Designing a minibinder against a Chlamydiia PTS system IIA protein

A methionine on a loop marks one end of this site on the PTS system IIA protein from Chlamydiia, next to a run of hydrophobic strand residues. The structures and binding changes described here all come from a prediction model, and none is a lab measurement.

Target sequence: MKMPLSHYMDPRLVVFLNADSRDETLQRLVHVIYQADKLKNEELFYKAIIEREKIVSTGIGMGAAIPHAKLPSYDQFFIAVGILQKPVEWNALDGAPVRLIFMIGGPDDKQTEYLQLLSNLTHAIKDEERRKNFSL

Starting binder, 67 residues: SKEERIRRLLEEVERRFERFVREVREVKASGDSENKGEALLDLVFEFLDFKEEYRRKIEEILEEEDQ

Computed backbone of the complex, before any changes:
């Protein structure tokens, strides 16, 4: 059973950012999520996000990145959207700098829902027809 | 020239981005929308669709042989 992407959205977590680097961008967006009471530990989540990014860039093309991390003791997944006023280098797959960040966090014990969420978001970013069918 | 045509397309992308930013601000500021999350996602993906269309146009210009 798939939840629509809007299920995971909180309008407070759609924000404008101005940053000079990937790591600064990630830190600022994590801070926004923490200020919205979605995180129990800001520093721990930021470290998890950075460690994931170091494995393989989450810059998936189209000027978008999907940094993500799971942690224990969370109940629900969330998406935060960062809108950069200037593009930032992200070592993305297509070599383009990033302007839109879709940050995902949530529990580490709901693996099926996590993979479905990542898949749905990636497809929505890359597939025009799928994006237009969000009202399901 | 190719360079001038590409520059003009990139300027259109920046103007579209500015409109996108205003639209996002308007949705966030509205007091009565029950599905702001869905509306914001629509705006984000509409902008991505626009960028992809213009990327394709630029790629076509770059692939043209100089005549």

The binder presents two helices. On helix 1, F17, F20, V21, V24 and R25 cover a patch around target F16, I83 and L100, while E14 pairs with target R99 and K28 hydrogen-bonds to the target backbone. Helix 2 runs from target P11, across F102 and I125, to that methionine, M62. Each step makes its swaps on the baseline, meaning the best design so far. Swaps always refer to binder residues.

Step 1. K28L with E46D sends computed binding down. Binder K28 hydrogen-bonds to the backbone of target P11 and V14, which a leucine side chain cannot do, while E46 has no steady partner. Losing those bonds is the likely cost, but the variant has no reliable predicted pose to check this against.

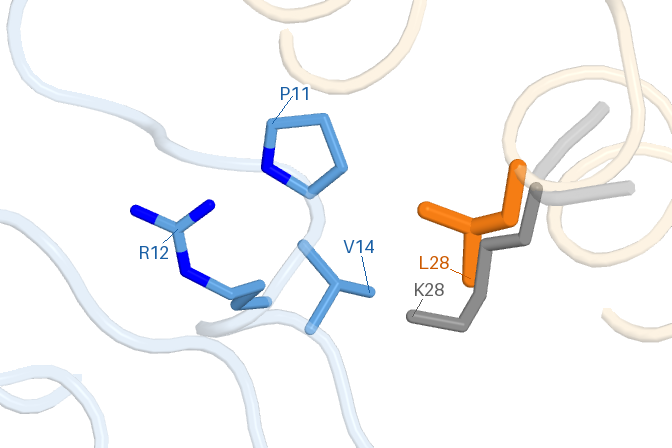
K28L near target P11, R12 and V14, with the old side chain in gray, the new one in orange and target residues in blue. The close-ups each come from a single predicted structure, whose polar contacts are dashed; the text follows the consensus of the predictions, so the two can differ.

Step 2. With G37L, E46D and E53D, computed binding goes down. Binder G37 only grazes target M9 and P11, and neither glutamate holds a lasting contact. Aspartate generally suits a helix less well than glutamate, which might matter here. The model cannot place this variant confidently, so the cause stays open.

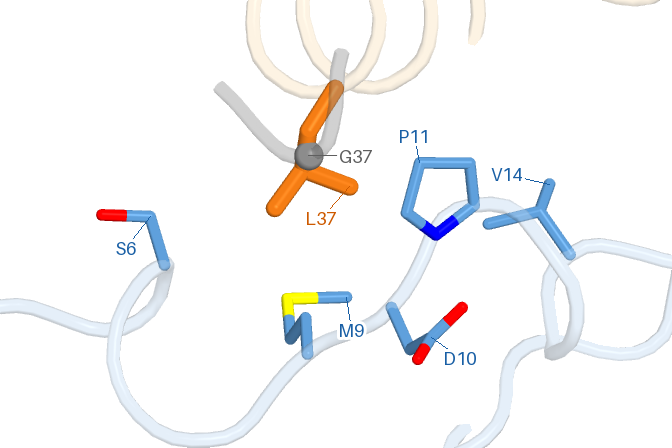
G37L beside target S6, M9, D10, P11 and V14.

Step 3. F45Y plus L48K drives computed binding far down. Binder F45 rests on target L5, A124, I125, R131 and F134, and L48 on target L100 and I125. No dependable pose emerges. Presumably a hydroxyl and a charged amine are costly to bury against this mostly greasy surface, though their effects can't be separated.

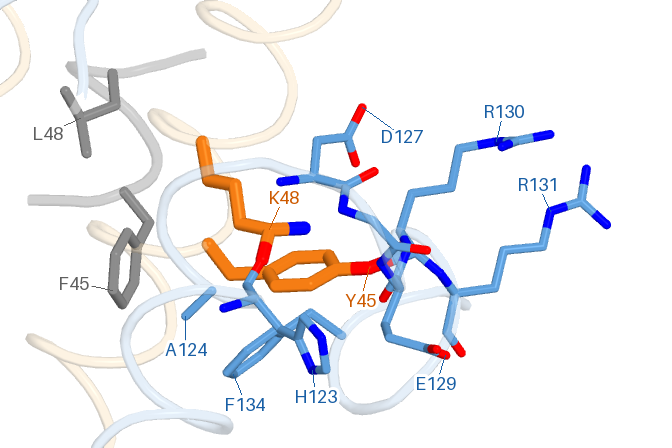
F45Y and L48K, with target residues including A124, E128, R131 and F134.

Step 4. G37L and F47Y go in together, and computed binding goes up. Binder L37 lies against target S6, M9 and P11, where glycine hardly reaches, and Y47 settles onto target L100, which F47 only brushes. Binder K51 also meets target M62, while L41 and F45 let go of target L5. Leucine plausibly fills a gap and steadies the helix, but it is also present in step 2, so context matters. Both swaps enter the baseline.

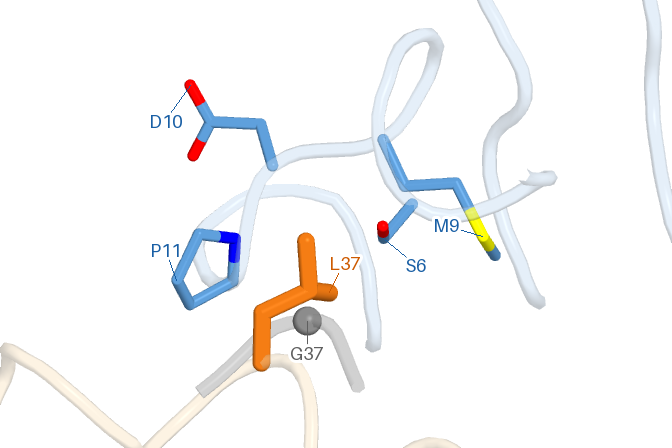
G37L with target S6, M9, D10 and P11.

Step 5. After E14W and L40W, computed binding goes down sharply. The first swap removes the acid that pairs with target R99. The second puts a bulky ring where leucine already fits against target P11 and V14. A lost salt bridge and crowding are both reasonable guesses, with no trustworthy pose to decide between them.

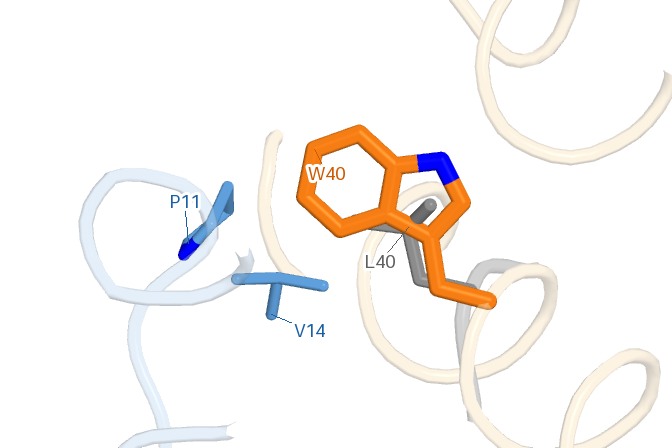
L40W next to target P11 and V14.

Step 6. Pairing F17Y with E52R takes computed binding up. Binder Y17 stays on target R99 and trades contact with I83 and Q85 for a hydrogen bond to the L84 backbone. Binder R52 keeps target M62, leaves R131, reaches K126 and D127, and hydrogen-bonds to the backbone of A124 and I125. A target helix ends there, and the free carbonyls at such an end should suit arginine. Binder R55 also picks up target M62. Either swap could be responsible, and both are kept.

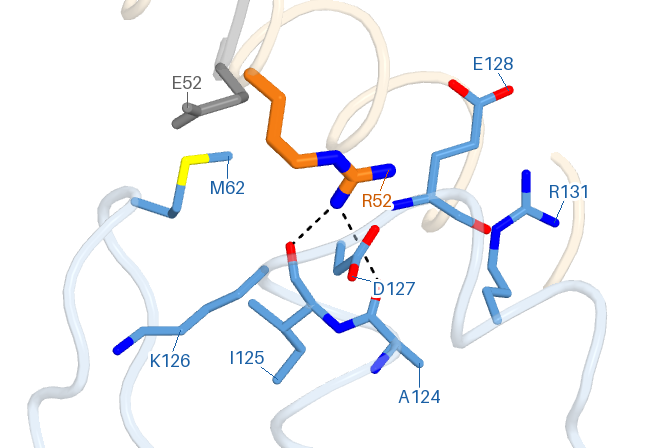
E52R with target M62, the stretch from A124 to E128, and R131.

Step 7. K28L with E53D brings computed binding down. Binder K28's hydrogen bond to the backbone of target V14 disappears, and leucine merely skims target P11, V14 and F16. Binder position 53 has no regular partner in either form, so the lysine looks like the more important loss.

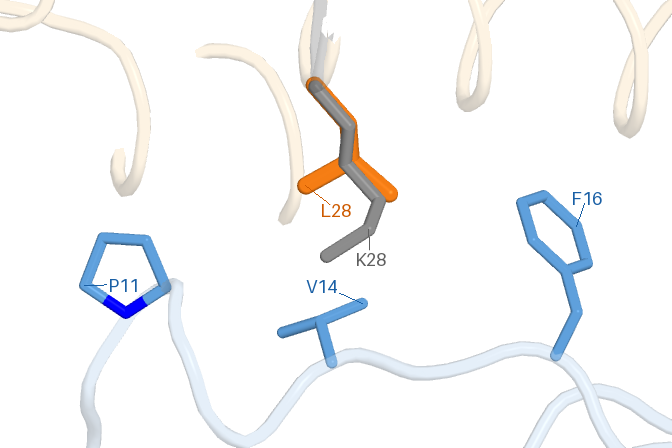
K28L alongside target P11, V14 and F16.

Step 8. The swaps are L40V, D42N and E53D, and computed binding goes down. The shorter valine keeps target V14 but loses P11, and binder K36 loses target P11 too. Binder K28 gains contact with target F16 and E38 a hydrogen bond to target S6, apparently without compensating. Since binder positions 42 and 53 stay off the interface, thinner coverage of the proline is the simplest reading.

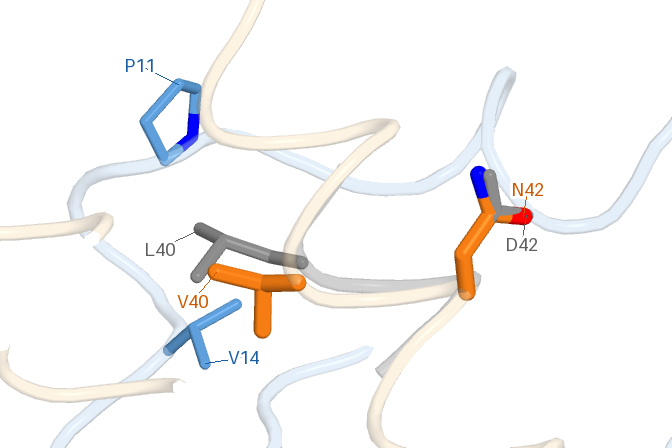
L40V and D42N, shown with target P11 and V14.

Step 9. Combining V21I, F45M and D49A moves computed binding down. Binder I21 still sits on target F16 and M45 on target L5 and A124, while A49 drops a faint contact with target R131. Elsewhere, binder L37 exchanges target S6 for D10, and R52 loses its bond to the target I125 backbone. That bond, or replacing a rigid ring with a flexible chain, may account for the result.

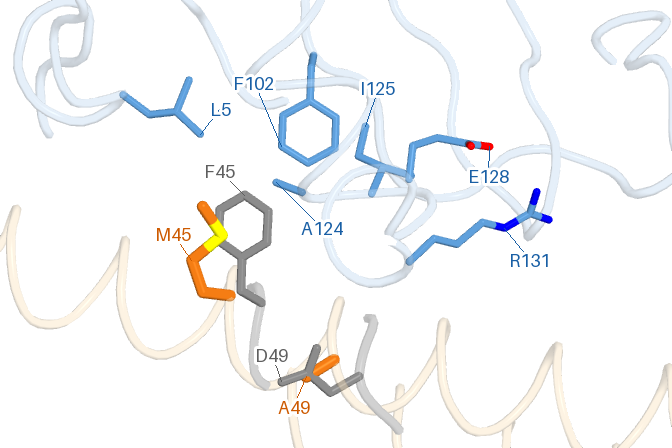
F45M and D49A among target L5, F102, A124, I125, E128 and R131.

Step 10. E14R and R52M take computed binding a long way down. Binder R14 loses the salt bridge to target R99 and now carries the same charge as its former partner. Binder M52 retains only target M62, giving up K126, D127 and the backbone bonds to A124 and I125. Each helix loses a polar anchor, and both losses may contribute.

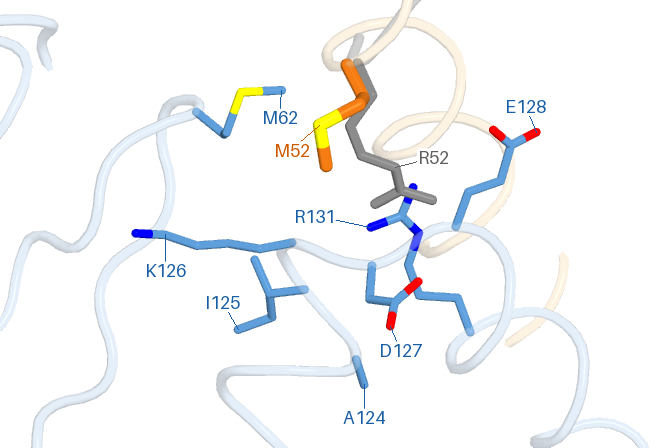
R52M near target M62, A124 through E128, and R131.

Step 11. With D42N, E46D and E53D, computed binding stays about level. None of the original side chains holds on to the target, and afterward there is only a glancing touch between binder N42 and target L136. Mild changes away from the binding face seem tolerated. The baseline stays as it is.

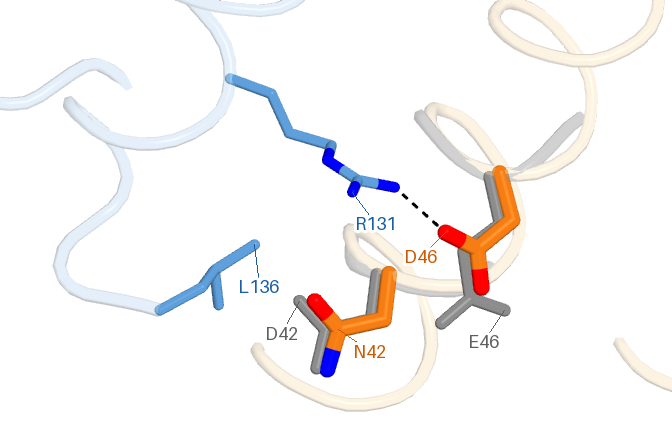
D42N and E46D with target R131 and L136.

Step 12. Put in L37E and R52E, and computed binding goes down steeply. Binder E37 still touches target S6, M9 and P11, but brings a charge to a largely nonpolar spot. Binder E52 keeps only target M62 and cannot donate hydrogen bonds to backbone carbonyls. Binder K51 and R55 come away from target M62 as well. New contacts for binder K28, L41 and F45 evidently don't make up for all this.

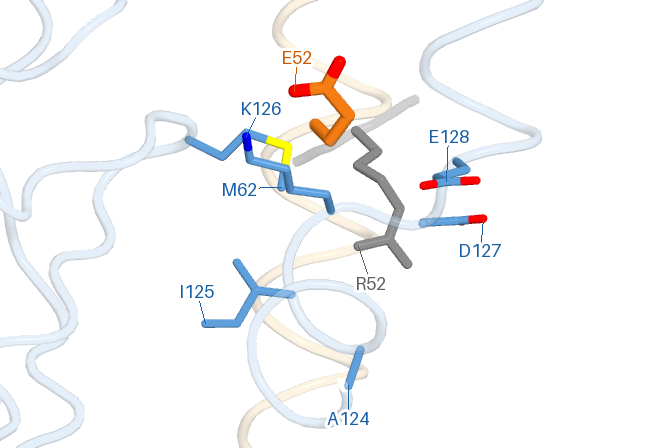
R52E beside target M62 and A124 through E128.

Step 13. D49Y together with R55F pushes computed binding far down. In the baseline, binder D49 lightly touches target R131 and R55 leans on target M62. Large aromatic rings may fit poorly at this partly charged edge, but the predicted placement is too uncertain for contacts to explain the drop.

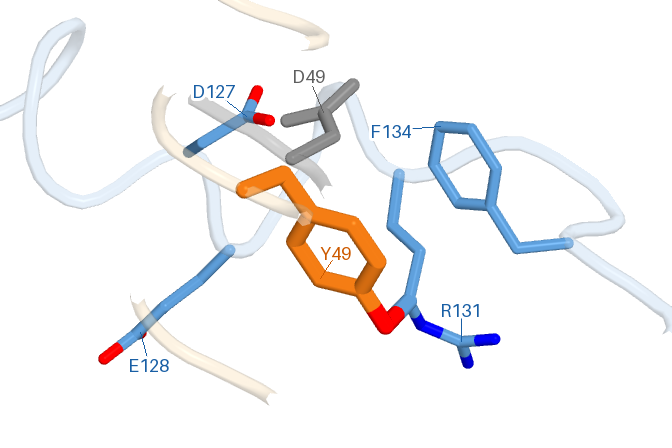
D49Y near target D127, E128, R131 and F134.

Step 14. With V44I, L48F and D49A, computed binding goes up. Binder F48 keeps leucine's contacts with target L100 and I125 and extends to M62, A64 and F102. Binder I44 stays on target F102, A49 sheds the weak touch on target R131, and K28 regains its bond to the target P11 backbone. A better-filled hydrophobic pocket is the natural inference, although no variant tests L48F alone. All three swaps join the baseline.

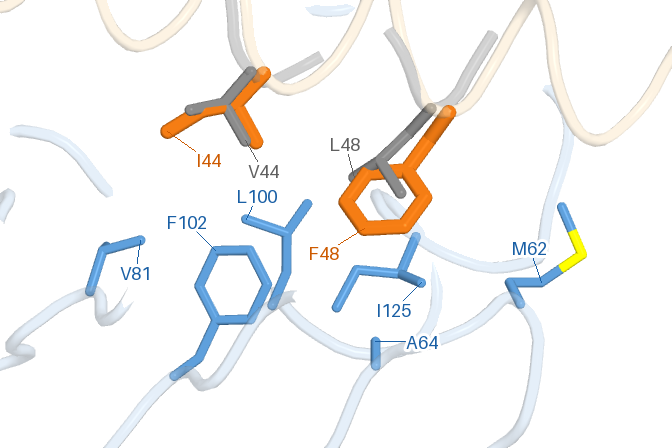
L48F and V44I among target M62, A64, V81, L100, F102 and I125.

Step 15. On this baseline, K28L and E46D send computed binding down. The binder shifts its pose, with L28 resting against target P11 and V14 but making no hydrogen bonds to them. Binder D46 finds a salt bridge with target K132. Neither that pairing nor the greasy contact appears to replace what lysine provides.

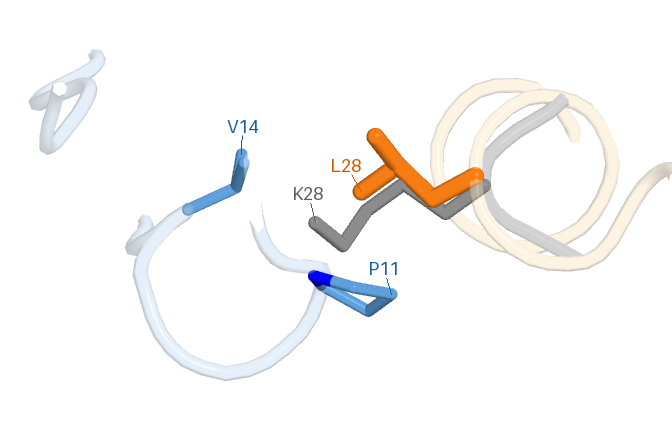
K28L at target P11 and V14, with the old binder laid onto the new pose.

Step 16. When K28L comes with E53D, computed binding goes down too. Leucine makes only marginal contact with target P11, V14 and F16, and lysine's backbone bonds are gone. At the other end of the site, binder K51 loses its bond to the target M62 backbone. Binder position 53 remains unengaged, so suspicion again falls on K28L.

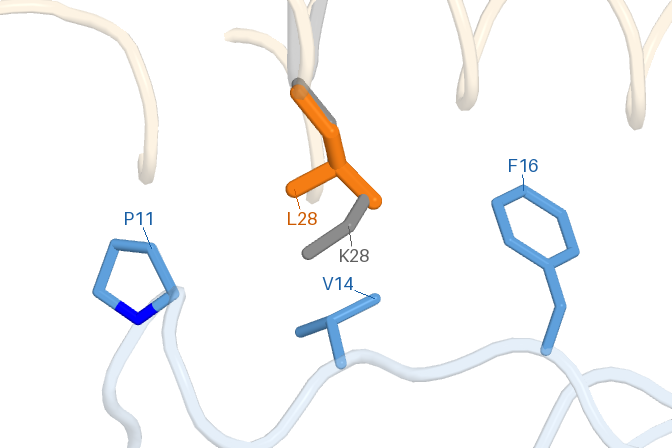
K28L with target P11, V14 and F16.

Step 17. D42N, E46D and E53D leave computed binding essentially unchanged, and are not kept. None of these positions has a stable target contact before or after. This is a useful comparison: with E46D and E53D tolerated here, K28L becomes the probable cause of the drops in steps 15 and 16.

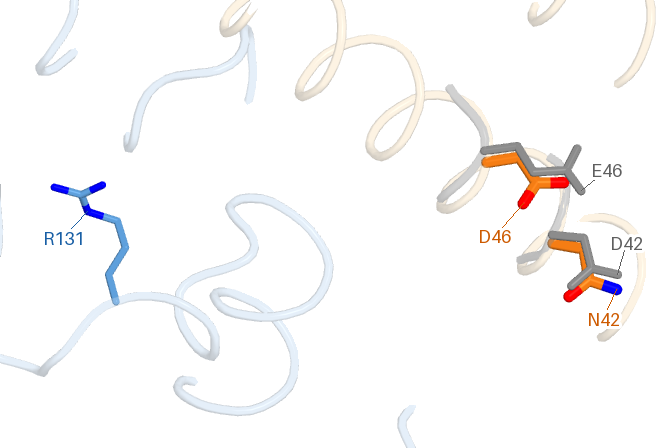
D42N and E46D, shown with target R131.

Step 18. E38S plus F48R moves computed binding down. Binder S38 gives up only a slight touch on target S6. Binder R48 hydrogen-bonds to the target M62 backbone and still contacts M62 and L100, but loses A64, F102 and I125. Binder F20 and Y47 also leave target L100, and R52 loses its bond to target A124. A charge in this pocket seems to unsettle the surrounding packing, which fits the result with L48K in step 3.

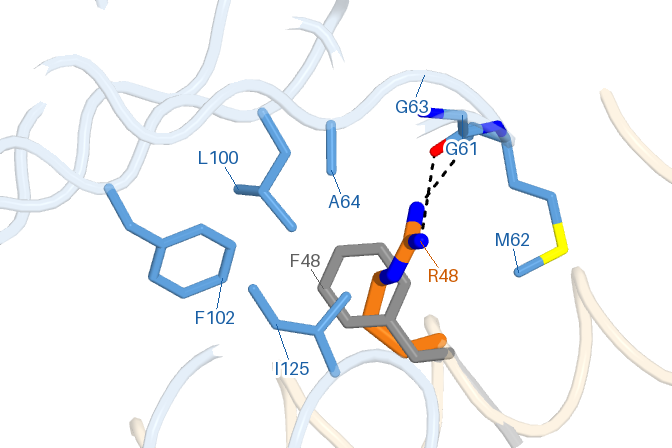
F48R with target G61 through A64, L100, F102 and I125.

The best design overall is the one from step 14. It carries F17Y, G37L, V44I, F47Y, L48F, D49A and E52R. Its computed binding is far above that of the starting binder, and its interface is predicted with confidence.

Final binder: SKEERIRRLLEEVERRYERFVREVREVKASGDSENKLEALLDLIFEYFAFKREYRRKIEEILEEEDQ

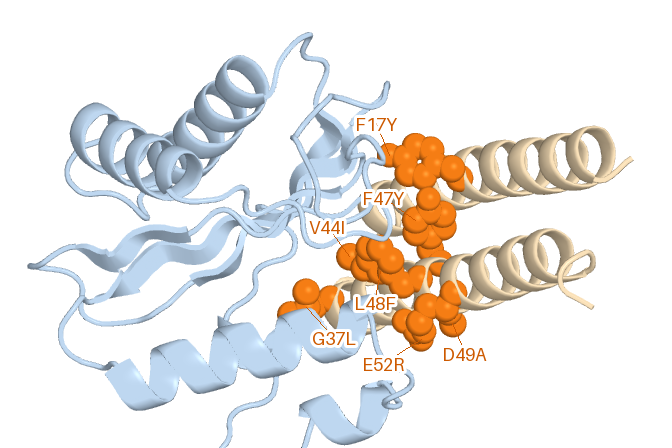
The final complex, with the target in pale blue, the binder in pale orange and side chains that differ from the start as orange spheres.

So what does this target want? The predictions favor a hydrophobic center with polar anchors around it. In the center, binder F48 fills the pocket formed by target M62, A64, L100, F102 and I125, flanked by binder I44, F45 and Y47. Binder F20, V21 and V24 cover the patch around target F16 and I83, and leucines at binder positions 37 and 40 cover the target P11 loop.

Around the rim, the favored side chains mostly donate hydrogen bonds to the target backbone: lysine at 28 for target P11 and V14, tyrosine at 17 for target L84, lysine at 51 for target M62, and arginine at 52 for target A124 and I125. Salt bridges join binder E14 to target R99 and binder R55 to target D94. Binder positions 42, 46 and 53 accept conservative swaps with little computed effect.

Because the swaps come in groups, preferences at single positions remain inferences. With that caveat, the predictions favor keeping charge out of binder positions 37 and 48, avoiding a larger or smaller residue at 40, keeping large rings away from 49 and 55, and leaving E14, K28, F45 and R52 in place.